Researcher: The target is a bAvd-like domain-containing protein from the Parcubacteria group: MKEEKKEAPIYLKFYLLIKELDKMVENFPKHQKYTLGNQTLEMAWDCIDLVIEANNASFYQKKHKISELSDCFDKLKIRLRMSQELGLISTGQFAHIQSEYMSEIGEMIGGWWKWSLDPKNNKKIISYEYI

The starting antibody Fv, numbered sequentially along each chain, is: VH: QVQLVQSGAEVKKPGASVKVSCKASGYSGVNNAIHWVRQAPGQGLEWIGYIRLISGKTYYNQKFKNRVTMTRDTSTSTAYMELSRLRSEDTAVYYCARLPFLLISDPDNEAIWGQGTTLTVSS VL: DIQMTQSPSSLSASVGDRVTITCKASQSLGMFGGNALNWYQQKPGKAPKLLIYAASTLESGVPSRFSGSGSGTDFTLTISPVQAEDFATYYCQQTKQKPYTFGAGTKLELK

Backbone model:
């Protein structure tokens, strides 16, 4: 089990992911670039927006916004998998994205969601540490 | 280098509409939102809203919600802001901008402002 | 909406002075371990120029005589020493939540 450390904020992980995806999508064939490619980039941008919205939400609204983020993240995962299955990104590129970004982001969202459900945290005005 | 170049000055009568363009050039794939900000003569800055160039997704300041429409053309990397039912108090310089949204130092998080488009609304 | 209150609305200074401009937000601007507060300089007929983002971080190319400080709801822009090219209007802006509101501005004039 990895030692828990302070990591980059989740919005920064998404931002760095977007920078890598932008380079990959630039190399898509034109018709996929302007469809699946742009859709994938927009899902990642939507995730950043939802991170910000969840962070700023009132205590009672946070879990709902985190659930929206989780749904958006799942849609991003599907599009990345499809990009790999269609040969638009290589298996190596997909593995890199999974190991450097998607696995950690998924854990952060899951932990944030669990934190938002804990009755003790519902009584406090505190920030989730990973945000 | 990212640049934002806006359309030229406009003179309009009350009740008309205006459509201002903002062409983005250079690398902008990471921070793709174009914000619109206006400044009436002798007044401060007022945020109108933004549009994301790739998706066309918009957010408008409630103050303008029924009078502003933002669109874009992805093939030319151009954002548009249309303001309808113009009044004399809409006389202002209208700026498009890329604004920093991250709390980090990154070239793609730097502010870029268009040169401004002057709108005069008068009889 | 987050209200941004700048003070003073104007001030006069001589070259070489130290000036301080304040900005107060109606809610905390704390976000992601920092503060979502920008400072801009605007000269007549020109677009605003970003000086400081994240409350205290200088934008590339901005002279070190500009500094930002503060956290939560209270923020300060300091210019020391004031130079001839610094006579302008200064705006704060919050980017914590939409709409991304600006302060009303502070005009710095030559005494």
């Amino acid at each position: 089990m990895k030692e828990e450390k302070k990591e980059a904020p989740i919005y920064l992980k998404f931002y760095l992911l977007i920078k890598e995806l932008d380079k990959m999508v630039e190399n898509f064939p034109k018709h996929q670039k302007y469809t699946l490619g742009n859709q994938t980039l927009e899902m990642a941008w939507d995730c950043i927006d939802l991170v910000i919205e969840a962070n700023n939400a009132s205590f009672y609204q946070k879990k709902h916004k985190i659930s929206e983020l989780s749904d958006c993240f799942d849609k991003l995962k599907i599009r990345l998998r499809m990009s790999q299955e269609l040969g638009l990104i290589s298996t190596g590129q997909f593995a890199h994205i999974q190991s450097e970004y998607m696995s950690e982001i998924g854990e952060m969202i899951g932990g944030w969601w669990k934190w938002s459900l804990d009755p003790k945290n519902n009584k406090k005005i505190i920030s989730y540490e990973y945000i | 280098q990212v640049q934002l170049v806006q359309s030229g000055a406009e003179v309009k009568k009350p009740g008309a509409s205006v459509k201002v363009s903002c062409k983005a050039s250079g690398y902008s794939g990471v921070n793709n939102a174009i914000h619109w900000v206006r400044q009436a003569p002798g007044q401060g800055l007022e945020w109108i809203g933004y549009i994301r160039l790739i998706s066309g997704k918009t957010y408008y300041n409630q103050k303008f919600k029924n009078r502003v429409t933002m669109t874009r053309d992805t093939s030319t990397s151009t954002a548009y802001m249309e303001l309808s039912r113009l009044r004399s108090e809409d006389t202002a310089v209208y700026y498009c901008a890329r604004l920093p949204f991250l709390l980090i130092s990154d070239p793609d998080n730097e502010a870029i402002w268009g040169q401004g488009t002057t709108l005069t609304v008068s009889s | 909406d987050i209200q941004m209150t700048q003070s003073p609305s104007s001030l006069s200074a001589s070259v070489g002075d130290r000036v301080t401009i304040t900005c107060k937000a109606s809610q905390s601007l704390g976000m992601f371990g920092g503060n979502a507060l920008n400072w801009y300089q605007q000269k007549p007929g020109k677009a605003p120029k970003l000086l400081i983002y994240a409350a205290s971080t200088l934008e590339s190319g901005v002279p070190s005589r500009f500094s930002g400080s503060g956290s939560g709801t209270d923020f300060t822009l300091t210019i020391s020493p004031v130079q001839a090219e610094d006579f302008a209007t200064y705006y704060c802006q919050q980017t914590k939540q939409k709409p991304y509101t600006f302060g009303a501005g502070t005009k710095l004039e030559l005494k």

Modeller: Every structure and binding effect described here is computed rather than measured.

Researcher: Does VL K96H hurt or help binding to the target?

Modeller: Neither, according to the prediction, so lysine stays. This CDR-L3 residue rests against target N56 and hydrogen-bonds to it through the backbone. Histidine keeps that arrangement and adds a side-chain hydrogen bond, with no evident benefit.

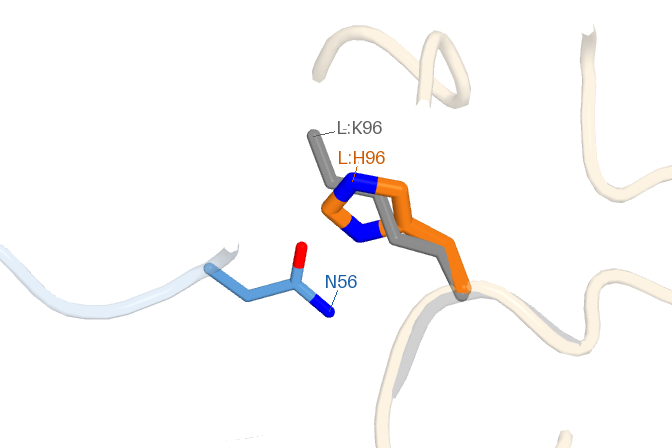
VL K96H beside target N56, with the old side chain gray, the new one orange and the target blue. In every panel, a dashed line is a polar contact in that particular model; the discussion ignores those that don't recur across predictions.

Researcher: How does VH S55H affect the thermodynamic favourability of binding?

Modeller: It is predicted to go up, and this design becomes the parent sequence. In CDR-H2, histidine gives up serine's hydrogen bond to target E42 but still lies against it. Other contacts shift both ways: VH L102 and I104 reach target I52 and Y11 respectively, while VH R52 loses its salt bridge to target D46. The gain may come from this broader resettling.

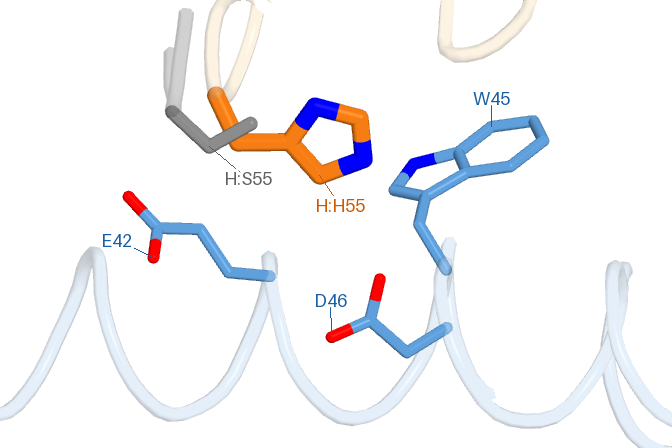
VH S55H with target E42, W45 and D46.

Researcher: What does VL F32V do to binding?

Modeller: It greatly impairs predicted binding. The CDR-L1 phenylalanine nestles among target Y11, V51, I52, N55 and I131. Valine instead touches target P9 and makes a backbone hydrogen bond to Y11. It is probably too short to fill that largely hydrophobic patch.

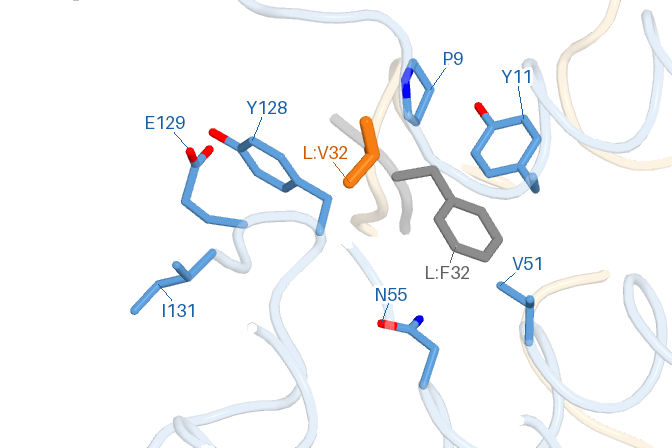
VL F32V with target residues including P9, Y11, V51, N55 and I131.

Researcher: How does VH N31D/VL F32N compare with the parent sequence?

Modeller: It probably underperforms by a wide margin. In CDR-H1, aspartate leans on target W45, which asparagine only grazed. VL N32 touches target P9 and I131, with a backbone hydrogen bond to Y11, but loses V51, I52 and N55. The missing ring is a plausible cause, though neither substitution is tested alone.

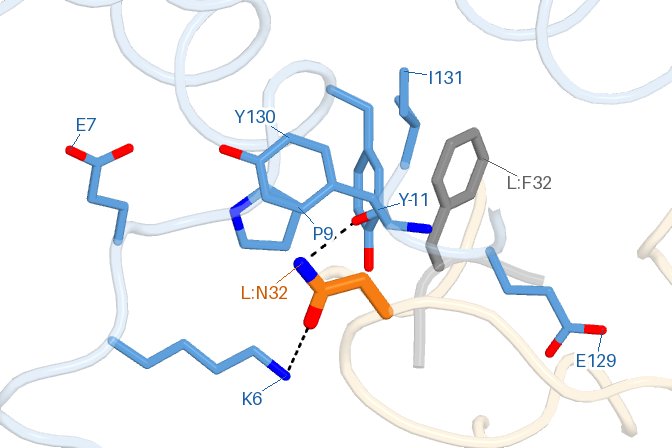
VL F32N with target residues including P9, Y11 and I131.

Researcher: Is the VH V30N variant predicted to be the better binder?

Modeller: No, it is predicted to be far worse. This CDR-H1 valine sits against target Y15 and K19, whereas the asparagine variant cannot be placed reliably. A polar amide may suit the tyrosine ring and lysine's hydrocarbon stem poorly.

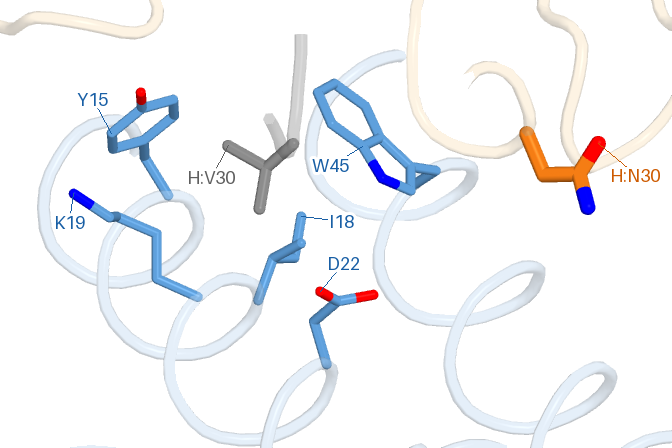
VH V30N laid onto the parent's pose, near target Y15, K19 and W45.

Researcher: Does VH N32S help binding or hurt it?

Modeller: It is predicted to hurt. The CDR-H1 asparagine only brushes target W45, and serine makes no lasting contact. So small a difference does not explain the result.

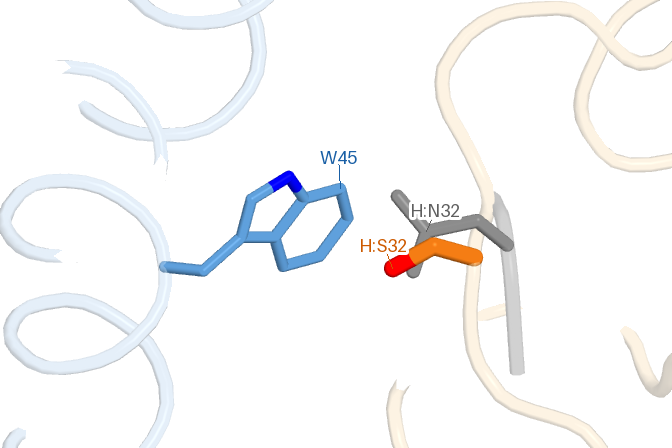
VH N32S beside target W45.

Researcher: What happens to the favourability of binding with VH I54L?

Modeller: It is essentially unaffected in the prediction, so isoleucine stays. In CDR-H2, isoleucine contacts target L41 and W45. Leucine keeps L41 and trades W45 for target N38 and E42, apparently an even exchange.

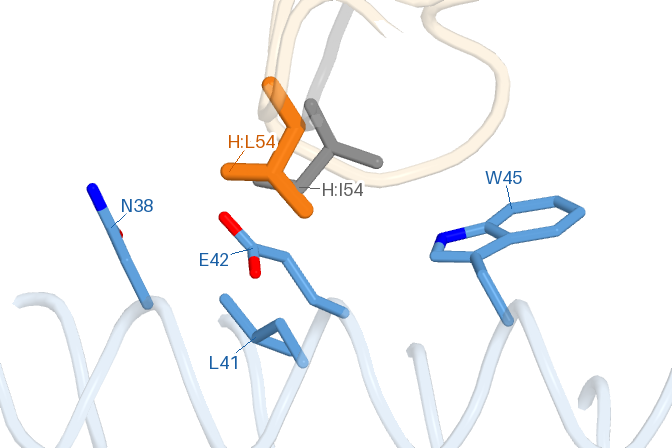
VH I54L with target N38, L41, E42 and W45.

Researcher: Explain what VH D106M/VL G33A does to binding.

Modeller: It impairs modelled binding. The CDR-H3 aspartate hydrogen-bonds to target Y15 and forms a salt bridge with K19. Methionine does neither, lying against target Y15 and L16. In CDR-L1, alanine just skims target I131, where glycine had no stable contact. Losing the polar interactions may be the cost, but the substitutions' effects cannot be separated.

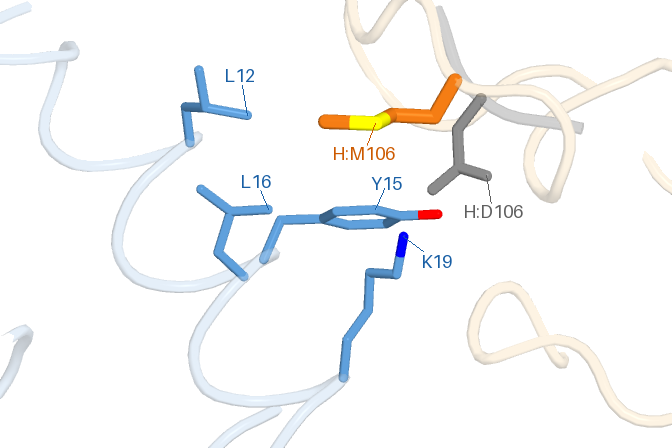
VH D106M with target L12, Y15, L16 and K19.

Researcher: Evaluate VH L103Y/VL G33I against the parent sequence.

Modeller: It probably falls far short. The CDR-H3 leucine grazes target Y11, while tyrosine finds no steady partner. VL I33 now presses on Y11, and neighbouring VL F32 loses target V51 and I131. Bulk in place of glycine may dislodge that ring, although the tyrosine could also contribute.

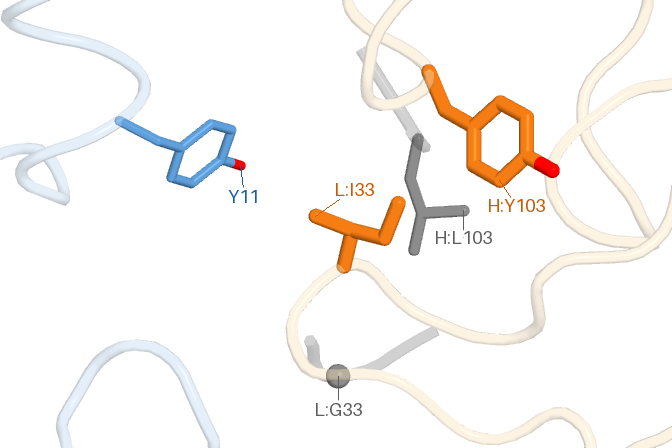
VH L103Y/VL G33I near target Y11, with the old binder laid onto the new pose.

Researcher: Is VH K57R expected to bind better?

Modeller: No, it is predicted to be comparable, and lysine is retained. Either side chain at this CDR-H2 position forms a salt bridge with target D46, so the positive charges seem interchangeable.

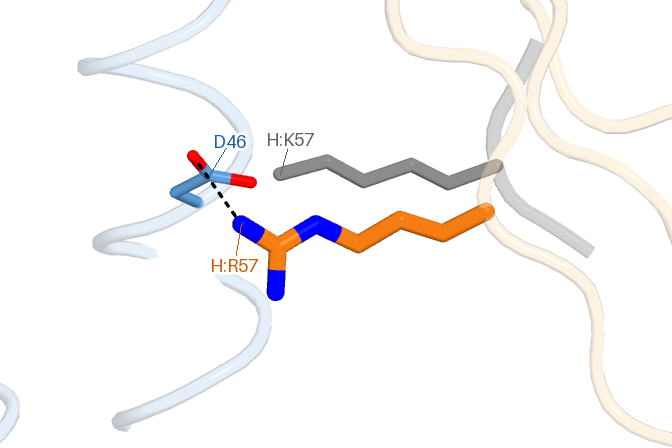
VH K57R beside target D46.

Researcher: Does VL F32Y hurt or help?

Modeller: It hurts predicted binding. Tyrosine leaves phenylalanine's patch around target V51 and I52 for target K6, P9 and E129. It hydrogen-bonds to the target E7 backbone and, through its own backbone, to Y11. The hydroxyl probably fits the original site poorly, so an aromatic ring alone seems insufficient.

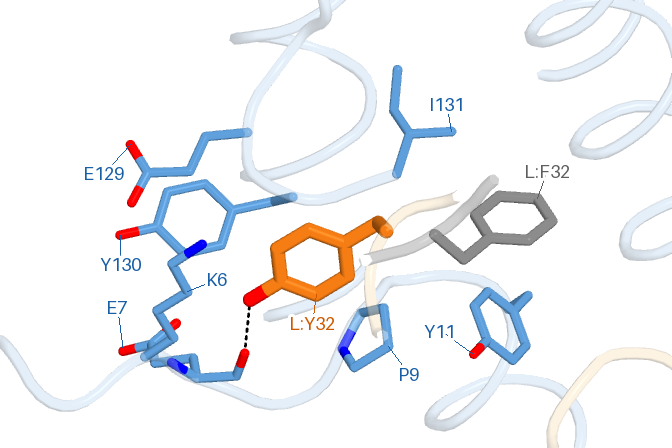
VL F32Y with target residues including K6, E7, P9, Y11 and E129.

Researcher: How is the favourability of binding affected by VH V30A?

Modeller: It is computed to stay about level, so valine remains. Alanine gives up target Y15 and K19 and only brushes W45. Valine's packing therefore looks dispensable, which suggests that asparagine's problem here is its polarity or shape.

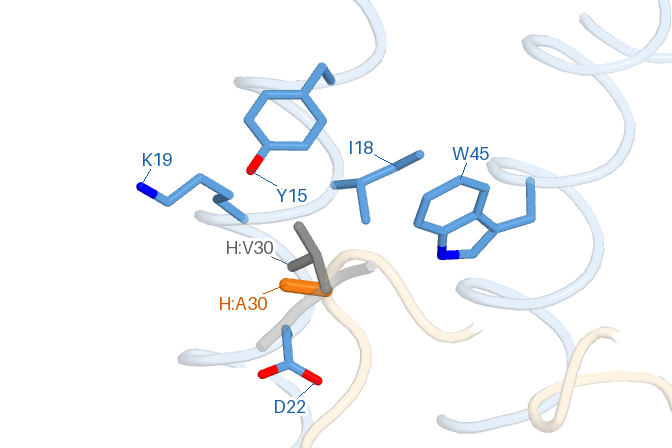
VH V30A with target Y15, I18, K19, D22 and W45.

Researcher: What does VH R52L/VL K96T do to binding?

Modeller: It severely impairs predicted binding. In the parent sequence, VH R52 in CDR-H2 lies against target W45 and pairs with D49, while the VL K96 backbone bonds to target N56. The variant has no dependable placement. Removing a positive charge from an acidic surface is a likely cause, but threonine may share the blame.

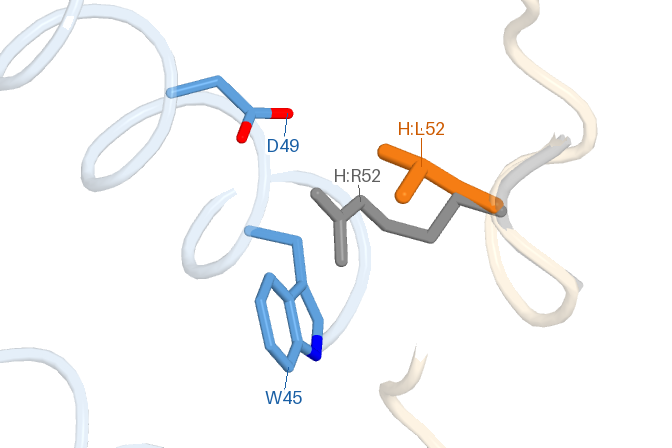
VH R52L laid onto the parent's pose, beside target W45 and D49.

Researcher: How does VH I104H fare against the parent sequence?

Modeller: It probably underperforms. The CDR-H3 isoleucine rests on target Y11 and Y15. Histidine hydrogen-bonds to Y11 and touches target L12 instead, while nearby VH L102 shifts from target I52 to Y15. Nonpolar packing on the tyrosines seems worth more than the new bond.

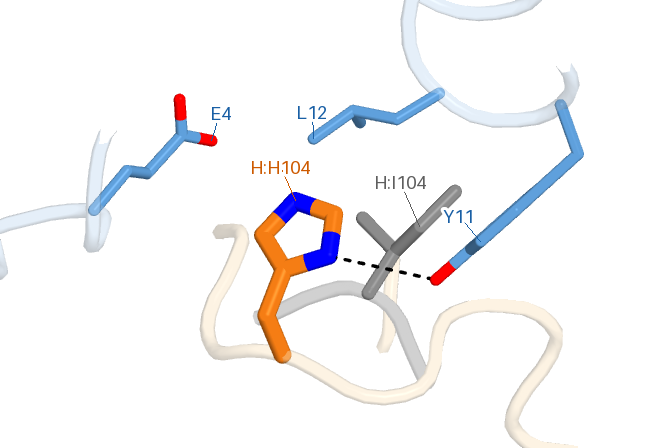
VH I104H near target E4, Y11 and L12, with the old binder laid onto the new pose.

Researcher: Is VH A33R/I54G predicted to be the better binder?

Modeller: Yes, it is predicted to be better, and it becomes the parent sequence. In CDR-H1, arginine forms a salt bridge with target D49, where alanine had no regular contact. Glycine gives up isoleucine's packing on target L41 and W45 but hydrogen-bonds to N38 through its backbone. VH N32 and R52 also gain hydrogen bonds to target E42. The added charge and freed space may both help, and neither can take sole credit.

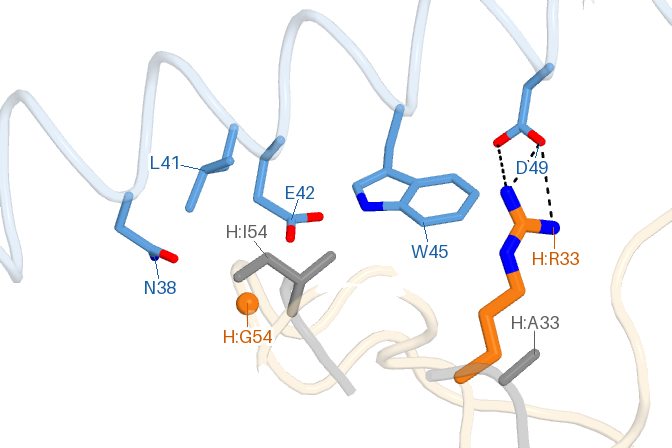
VH A33R/I54G with target N38, L41, E42, W45 and D49.

Researcher: Does VH R52K hurt or help binding?

Modeller: It is predicted to hurt badly. Arginine now forms salt bridges with target E42, D46 and D49, bonds to the E42 backbone and lies against W45. Lysine keeps only the bridges to D46 and D49. Arginine's broad, flat guanidinium group apparently supplies geometry that charge alone cannot.

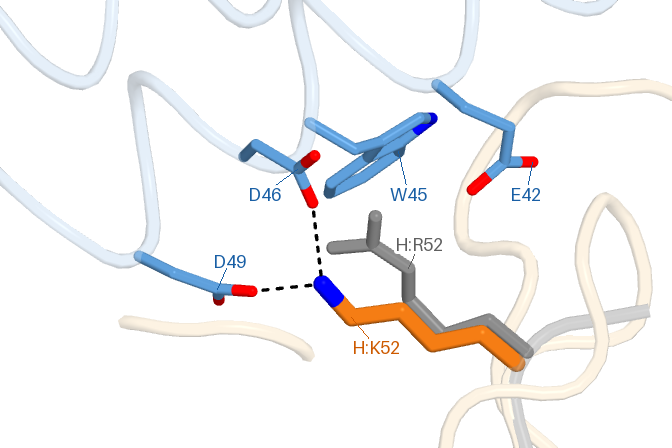
VH R52K with target E42, W45, D46 and D49.

Researcher: How does VH L103F affect the favourability of binding?

Modeller: It goes up in the prediction, and the substitution is kept. Both leucine and phenylalanine merely graze target Y11 from CDR-H3, so the contacts leave the gain unexplained.

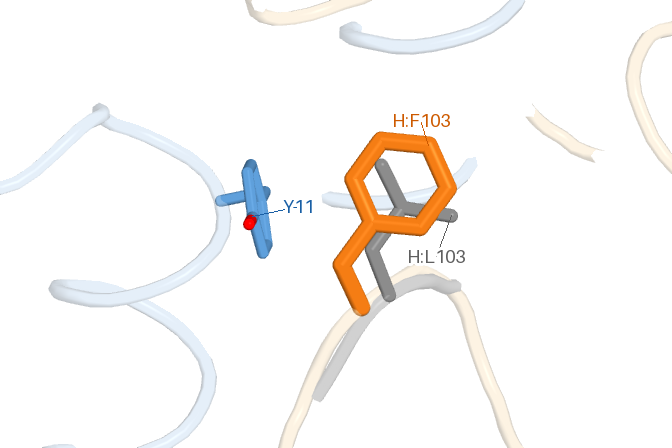
VH L103F beside target Y11.

Researcher: Which design is best overall?

Modeller: The one carrying VH A33R/I54G/S55H/L103F, with VL unchanged. It is predicted to bind far better than the start, and its interface is modelled with confidence. Its sequence is: VH: QVQLVQSGAEVKKPGASVKVSCKASGYSGVNNRIHWVRQAPGQGLEWIGYIRLGHGKTYYNQKFKNRVTMTRDTSTSTAYMELSRLRSEDTAVYYCARLPFLFISDPDNEAIWGQGTTLTVSS VL: DIQMTQSPSSLSASVGDRVTITCKASQSLGMFGGNALNWYQQKPGKAPKLLIYAASTLESGVPSRFSGSGSGTDFTLTISPVQAEDFATYYCQQTKQKPYTFGAGTKLELK

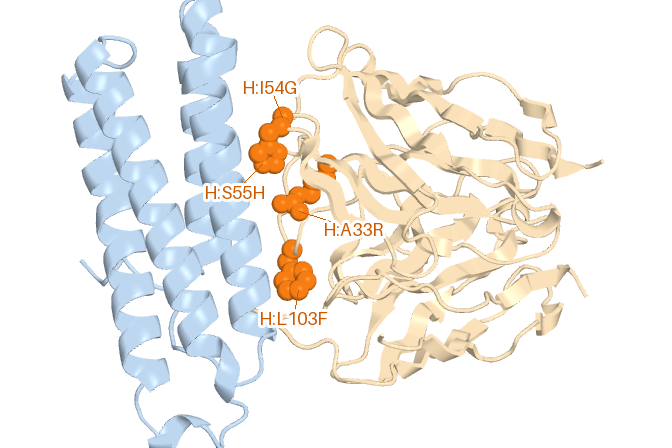
The whole final complex, with the target pale blue, the binder pale orange and the side chains that differ from the start as orange spheres.

Researcher: What does this target want from a binder?

Modeller: The predictions favour arginines facing the acidic helical surface of target E42, D46 and D49. VH R52 is central, supported by VH H55 and by VH R33, introduced together with VH G54. On the hydrophobic surface around target Y11, Y15 and I52, they favour phenylalanine at VL 32 and a nonpolar side chain at VH 104. VH F101 and L102 also pack there, though neither is varied. Phenylalanine is preferred to leucine at VH 103, and VH D106 and D108 supply negative charge for target K19.

Similar residues are tolerated at VH 57, as are alanine at VH 30 and histidine at VL 96. The predictions argue against shrinking VL F32 or giving it a hydroxyl, replacing VH R52 even with lysine, and placing asparagine at VH 30, serine at VH 32 or histidine at VH 104. Enlarging VL G33 and removing the charge of VH D106 also look risky, though that evidence comes only from paired substitutions.